# Nanobody mutations at a helix-and-loop site on a Helicobacter flavodoxin-like protein

An isoleucine projects from a helix of this Helicobacter flavodoxin-like fold domain-containing protein, flanked by an aspartate and lysines. The binder facing it is a nanobody, and both chains are numbered sequentially rather than by an antibody scheme. All structures and binding effects here are computed estimates that await experimental confirmation.

Target sequence: MSILVVLAHPNLSTQSRVNKALKEALSSTSVEISDLYAQYPNFKIDIAGEQDKLIKAKSLVFQFPMFWYSCPALLKQYFDDVLTYGFVYGSKGKALADKTFALAISLGAREGDFQGKFSLESVLTPFRAISHFIGTKYAAPFLTYDTGNLSDTALQAQARGYQEWVKGLA

Starting nanobody: QVQLVESGGGLVRPGGSLRLSCAASGSISDLFLMGWYRQAPGKQRELVARILDNGNIGYADSVKGRFTISRDNAKNAVYLQMNSLKPEDTAVYYCNALDASEDYEDYWGQGTQVTVSS

Predicted complex (target, then binder):
């Protein structure tokens, strides 16, 4: 099974202990990684090239830190620019139909922080809506909470779990 | 197995035209995607144009307006009309096809040289 991970972290090498470890856990796999901030620091996305990667994968993973209850800006621009009329919507726009759509999100917040006014499920509804609109199958997300407080041991266990979760997307 | 055979490469002056052809043969079930990639010396292989079985087309920005991709589903063939050629279009051009059957198989031709030079 061909799996694409679309990774969006603006400062991966210098400011992301967790997302870096999750990415590195995939290095021993056949998973393809599209590292958006590494490829497009000027926000000029190669639309045809990114569409090609999406077409050739059976499972799509979007890996990012939660920024302001959403995703980093370049991932939003990726959705705006790459998911075009006639490709993923419109009467003939079914290029991604029936593929798996999955989120891998890291959060500074603890799981309990979503028991107040906003459940995490409600915060993630826009992504689920994108998945349904383009005809993909929405998978349960892979979540890494409390990123600032993870021990090295806990992080390594999370990274192993990530690799297994990604492999299990069929 | 699917075999892809390219033809139509050659030497052309700047501003000229070439038409590349690629035919698929073998155990073909469902060619979901057909397309063209190119690789210049010292560079990574890059997408030039692709066309899905439903007619949806994607072009690299560097070739939009100059190149036209088409396919003939009855012949399992894909074509690239290359107009207004520039020296930076010089590369080996590879035919690519994706069979979306059971294994989601990705096939490549052996390549055809395109050289744009005075």

Initially, binder residues F32, L33, R50 and L52 surround that isoleucine, the target's I55. Binder Y37, N96 and D106 make polar contacts with target K56, while binder N54 and N56 reach a nearby loop. Every mutation below is in the binder.

## 1. L98S+Y104R

The binder bearing L98S+Y104R is predicted to underperform the starting design. In CDR3, L98 grazes target I55 and K56, whereas serine reaches only K56. Arginine trades Y104's packing on target K58 for a hydrogen bond to the A95 backbone, and brings positive charge near K99. Either mutation could be responsible, and neither is kept.

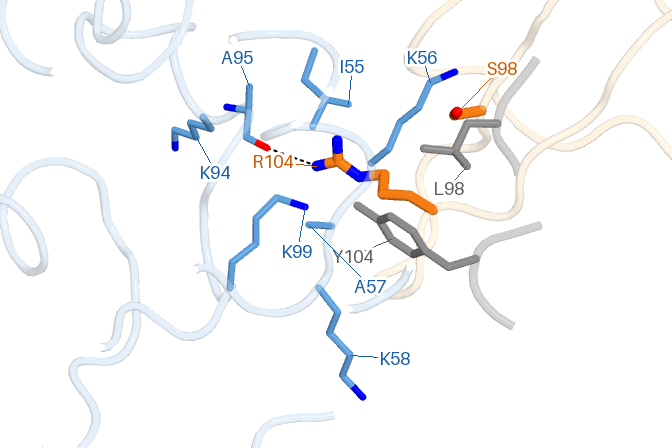
L98S+Y104R near target I55, K56, K58, A95 and K99, with old side chains gray, new ones orange and target residues blue. In every panel, a dashed line is a polar contact in that particular model; some don't hold up in repeat predictions, and the text doesn't count them.

## 2. Y59M

For Y59M, the computed verdict is neutral. Tyrosine and methionine at this CDR2 position both just brush target A48, so there is probably little to gain or lose. Y59 stays.

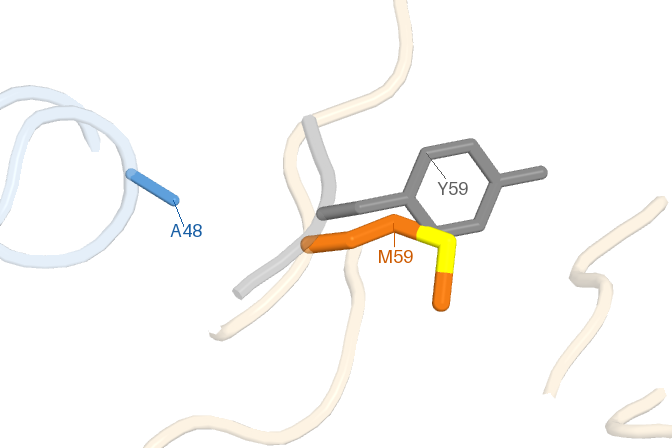
Y59M beside target A48.

## 3. L52Y

With L52Y, predicted binding is much lower. The CDR2 leucine packs against target I55, but the variant yields no reliable model of the complex. A longer, rigid tyrosine may not fit there, and L52 is retained.

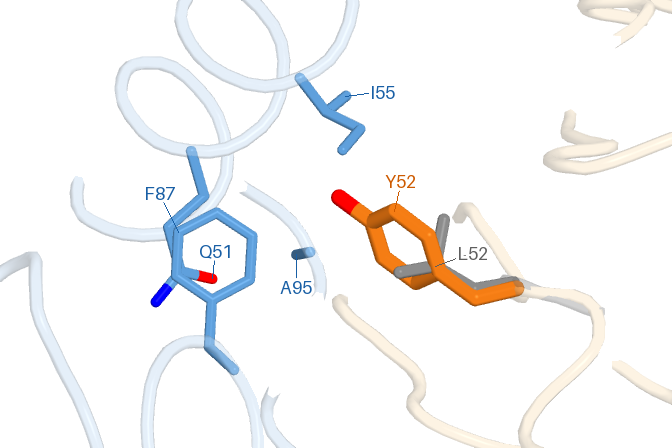
L52Y with target Q51, I55, F87 and A95.

## 4. L98I

L98I likely makes a far poorer binder than the starting design. Leucine only skims target I55 and K56, yet its isomer leaves the docking uncertain. Branching next to the backbone might disturb CDR3, but the contacts do not explain so large an effect. The mutation is dropped.

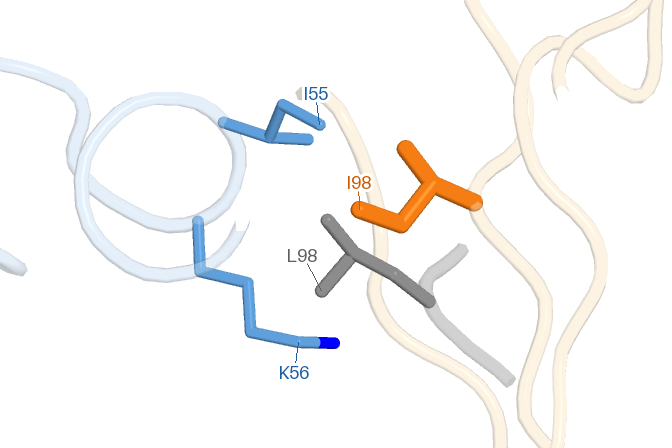
L98I beside target I55 and K56.

## 5. L98F

The binder with L98F is a stronger predicted hit and becomes the best design so far. Phenylalanine turns leucine's glancing contact into packing on target I55 and K56; its broad ring plausibly suits both the isoleucine and the lysine's hydrocarbon stem. Binder Y37 loses its hydrogen bond to K56, but D106 now packs on that lysine, and the E102 backbone bonds to target K58.

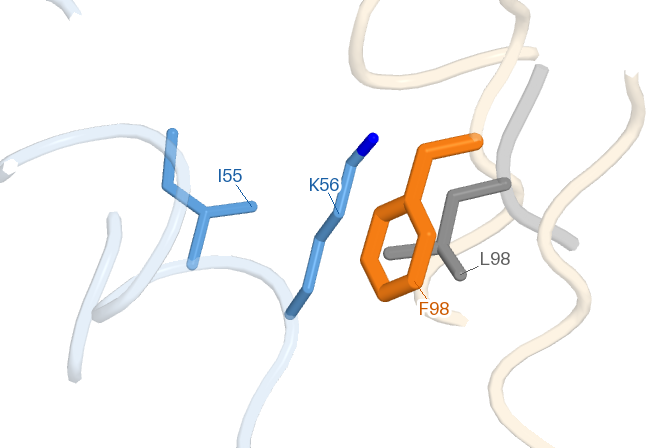
L98F beside target I55 and K56.

## 6. N56Y

The binder bearing N56Y is predicted to outperform the best design so far, and replaces it. In the L98F model, this CDR2 asparagine only skirts target Y85, G86 and F87. Tyrosine packs on G86 and F87 and hydrogen-bonds to Q51 and T84, apparently using both its ring and its hydroxyl. Binder R50 also gains a bond to the target's A48 backbone.

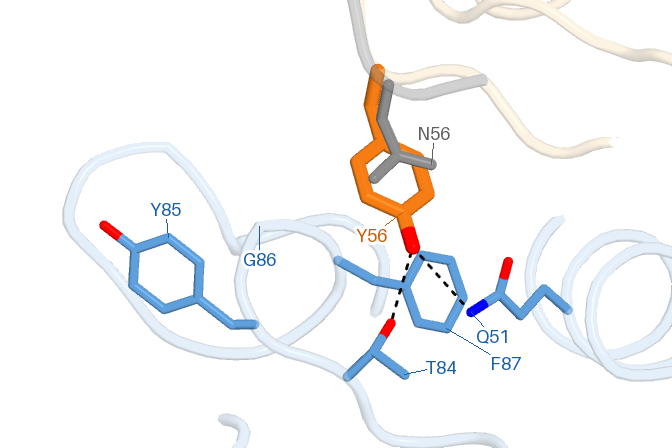
N56Y with target Q51, T84, Y85, G86 and F87.

## 7. Y56R

Y56R registers as a large predicted loss. Arginine still packs on target G86 but gives up F87 and the bonds to Q51 and T84. Binder R50 and N54 also lose their bonds to the target backbone. Length and polarity seem no substitute for tyrosine's shape, so Y56 stays.

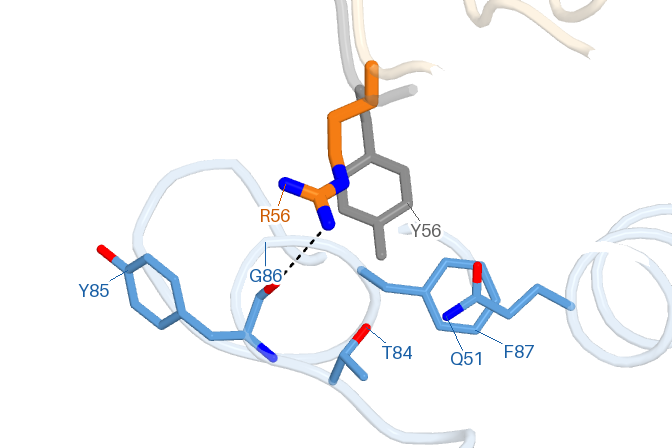
Y56R with target Q51, T84, G86 and F87.

## 8. F32V

For F32V, predicted binding is steady. The CDR1 phenylalanine packs on target I55 and A95, while valine hardly reaches I55. Binder L47 and Y104 also lose contacts with target G49 and K99, respectively. The ring appears dispensable, although F32 is kept.

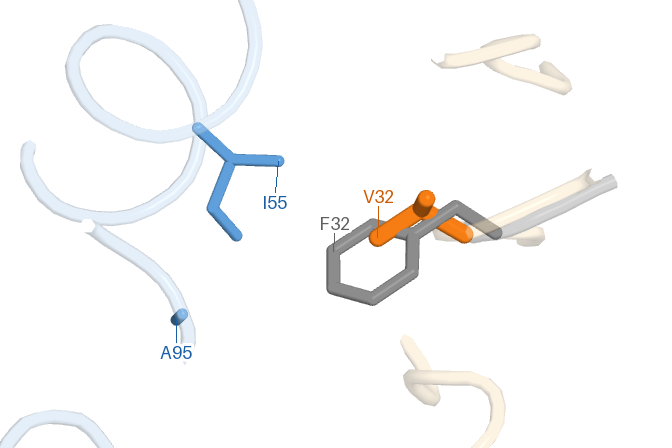
F32V beside target I55 and A95.

## 9. Y56Q+Y104W

Y56Q+Y104W likely makes a far poorer binder than the best design so far. Glutamine loses Y56's hydrogen bonds and only grazes target Y85 to F87, while binder R50 releases target A48. Tryptophan preserves Y104's packing on target K56, A57 and K58, exchanging a bond to K99 for one to the K56 backbone. Y56Q is the likelier cause, though it is not isolated, and both are discarded.

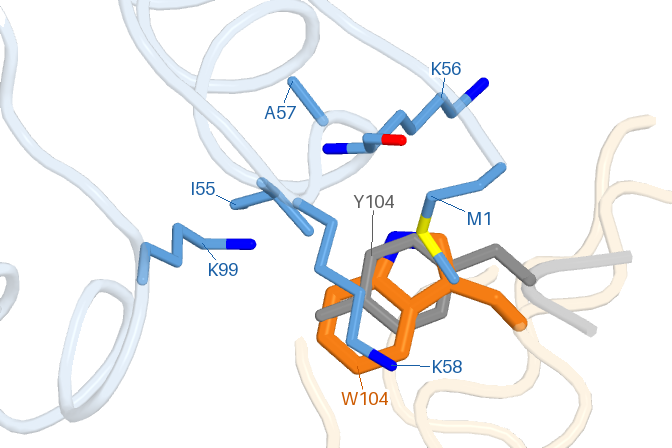
Y104W with target K56, A57, K58 and K99.

## 10. F98Q

The binder with F98Q is a much weaker predicted hit. No dependable binding arrangement emerges once the ring on target I55 and K56 is gone. A polar amide is presumably a poor cover for this hydrocarbon surface, and F98 remains.

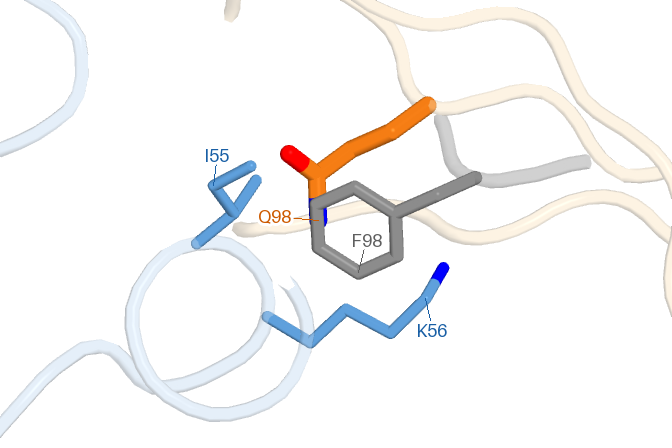
F98Q beside target I55 and K56.

## 11. N96A

The binder bearing N96A is predicted to underperform the best design so far. Alanine cannot make the CDR3 asparagine's hydrogen bond to target K56, and binder R50 loses its salt bridge to target D52. Binder Y37 picks up contacts with both residues, apparently without compensating. N96 is retained.

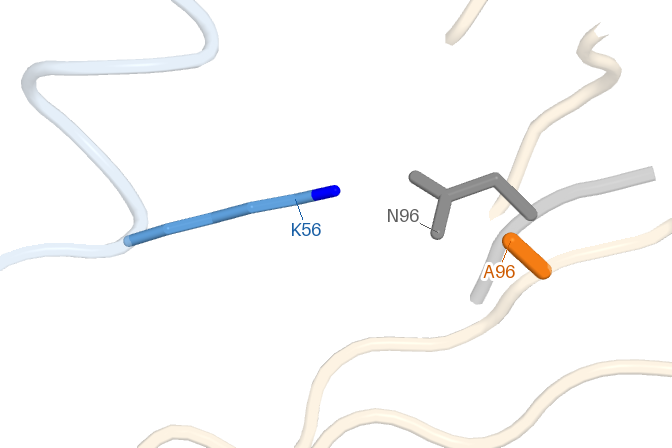
N96A near target K56.

## 12. F98I+Y104N

For F98I+Y104N, the computed verdict is a large loss. Isoleucine packs on target K56 but no longer on I55. Asparagine keeps Y104's packing only at target K58, and bonds to the I55 backbone instead of K99. Binder L47 and R50 also lose packing on target D52, despite new contacts elsewhere. This variant cannot separate the two mutations, and neither is kept.

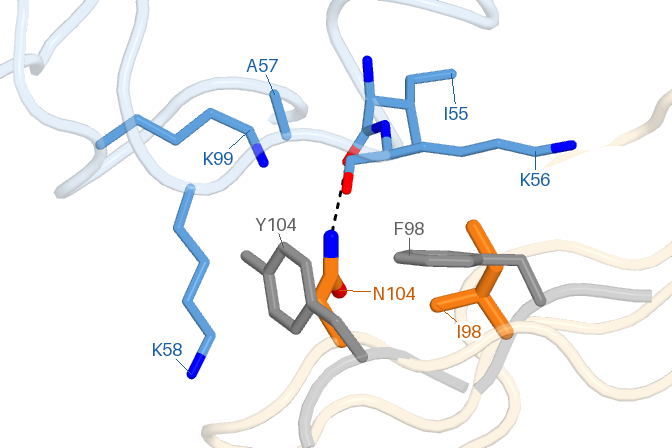
F98I+Y104N with target I55, K56, K58 and K99.

## 13. L33R

With L33R, predicted binding is much lower. The CDR1 leucine packs on target I55 and K56, and the variant cannot be placed with confidence. Arginine would likely press a positive charge against a hydrophobic residue and a lysine, so L33 stays.

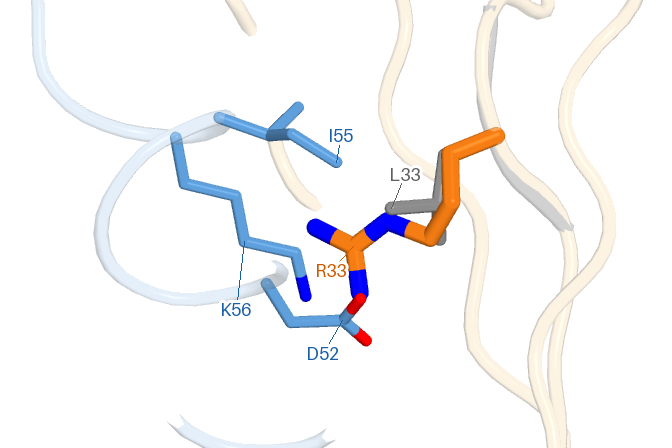
L33R laid onto the earlier design's pose, near target D52, I55 and K56.

## 14. L33M

L33M is expected to bind on par with the best design so far. Methionine maintains leucine's packing on target I55 and K56 and extends it to D52. Together with L33R, this suggests that the position wants a nonpolar chain but tolerates some change of shape. Leucine is kept.

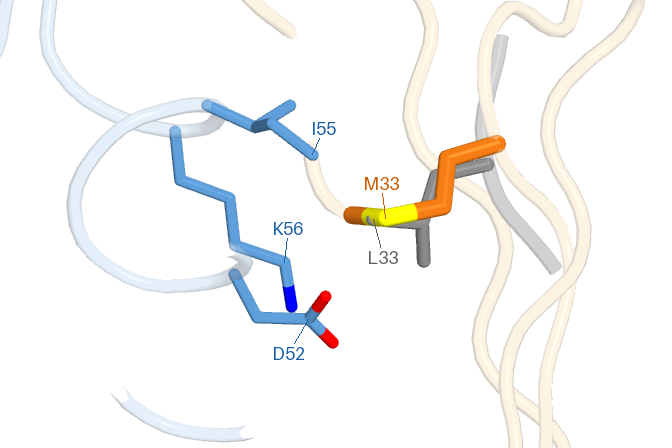
L33M with target D52, I55 and K56.

## 15. Y104R

The binder with Y104R alone is a comparable predicted hit. Arginine gives up tyrosine's bond to target K99 and some packing, but rests on K58 and bonds to the K56 backbone. This points toward L98S as the liability in variant 1, although the background has since changed. Y104 stays.

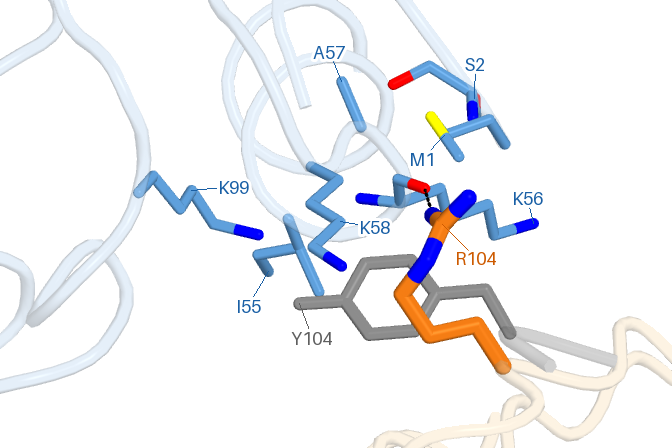
Y104R with target K56, A57, K58 and K99.

## 16. Y104N

The binder bearing Y104N is predicted to perform like the best design so far. Of tyrosine's contacts, only the packing on target K58 survives, so the others seem to contribute little. The loss in variant 12 therefore probably stems from F98I, alone or through the pairing. Tyrosine is again retained.

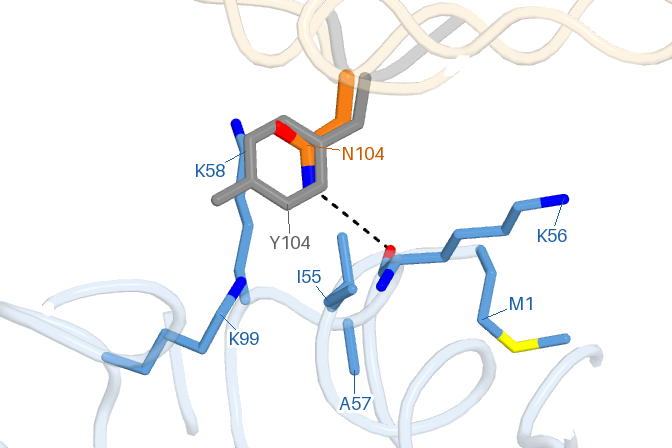
Y104N with target K56, A57, K58 and K99.

## 17. N96S+D103F

N96S+D103F registers as a large predicted loss. Serine, like alanine, forfeits N96's bond to target K56, and neither residue at binder position 103 makes steady contact. Framework residues Y37 and L47 also lose their hold on target D52. An indirect effect of D103F on CDR3 cannot be excluded, and both mutations are dropped.

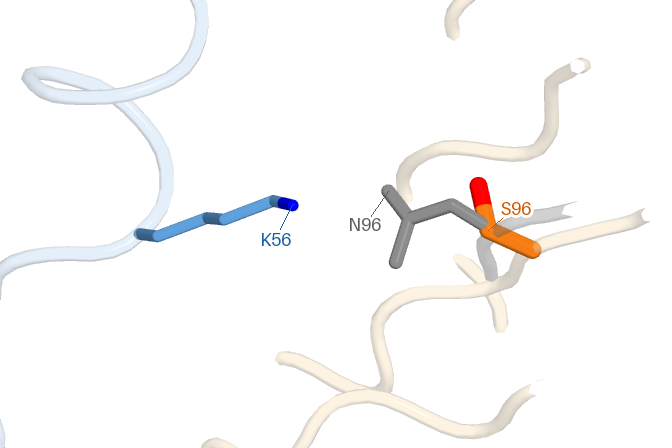
N96S near target K56.

## 18. N54Y+D106N

For N54Y+D106N, predicted binding is higher, and both mutations are kept. In CDR2, N54 bonds to the target's K92 backbone; tyrosine instead bonds to the G86 backbone and packs on K92. In CDR3, N106 retains the packing on target K56 but gives up aspartate's salt bridge. The added ring may outweigh that loss, but neither mutation is tested alone.

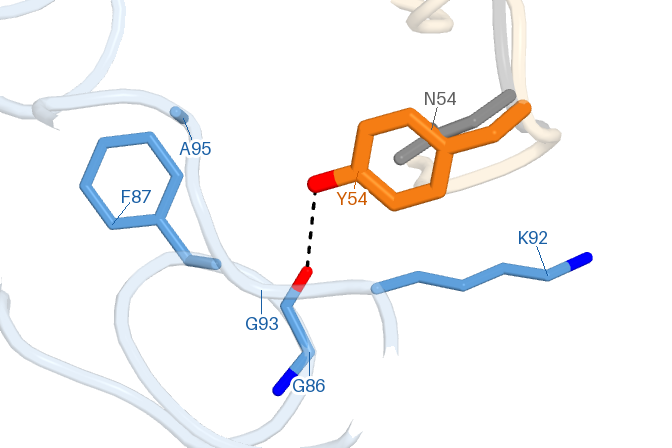
N54Y with target G86, F87 and K92.

## What the target asks of a binder

The best design overall carries N54Y+N56Y+L98F+D106N. It has a confidently modelled interface and is predicted to bind far better than the starting nanobody.

Final nanobody: QVQLVESGGGLVRPGGSLRLSCAASGSISDLFLMGWYRQAPGKQRELVARILDYGYIGYADSVKGRFTISRDNAKNAVYLQMNSLKPEDTAVYYCNAFDASEDYENYWGQGTQVTVSS

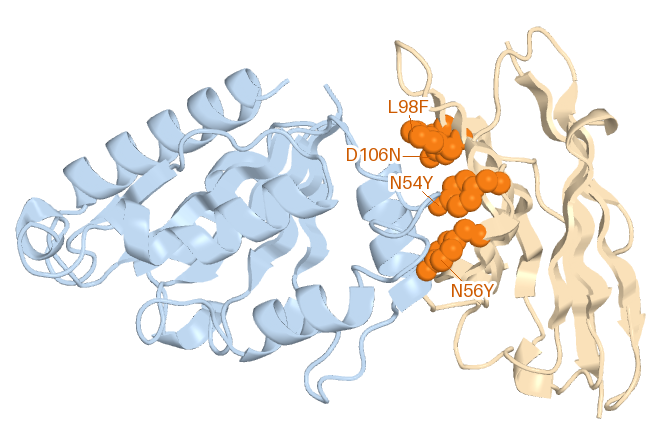
The final complex, with the target pale blue, the binder pale orange and side chains that differ from the start as orange spheres.

The predictions favor a closely fitted nonpolar cover for target I55 and the stem of K56: phenylalanine at binder position 98, leucine or methionine at 33, and leucine at 52. They disfavor isoleucine or glutamine at 98, arginine at 33 and tyrosine at 52.

At the target's loop around G86 and F87, they favor tyrosine at binder position 56, combining packing with hydrogen bonds to target Q51 and T84. Arginine there fares badly, as does the variant containing glutamine. A second tyrosine at 54 is supported only together with D106N.

Among polar contacts, the models favor keeping binder N96 against target K56, whereas the salt bridge from position 106 appears expendable. Binder Y37, L47 and R50 hold the helix around target D52, but are never mutated. Positions 32, 59 and 104 tolerate the single substitutions tried, so the predictions place the strictest demands on binder positions 33, 52, 56, 96 and 98.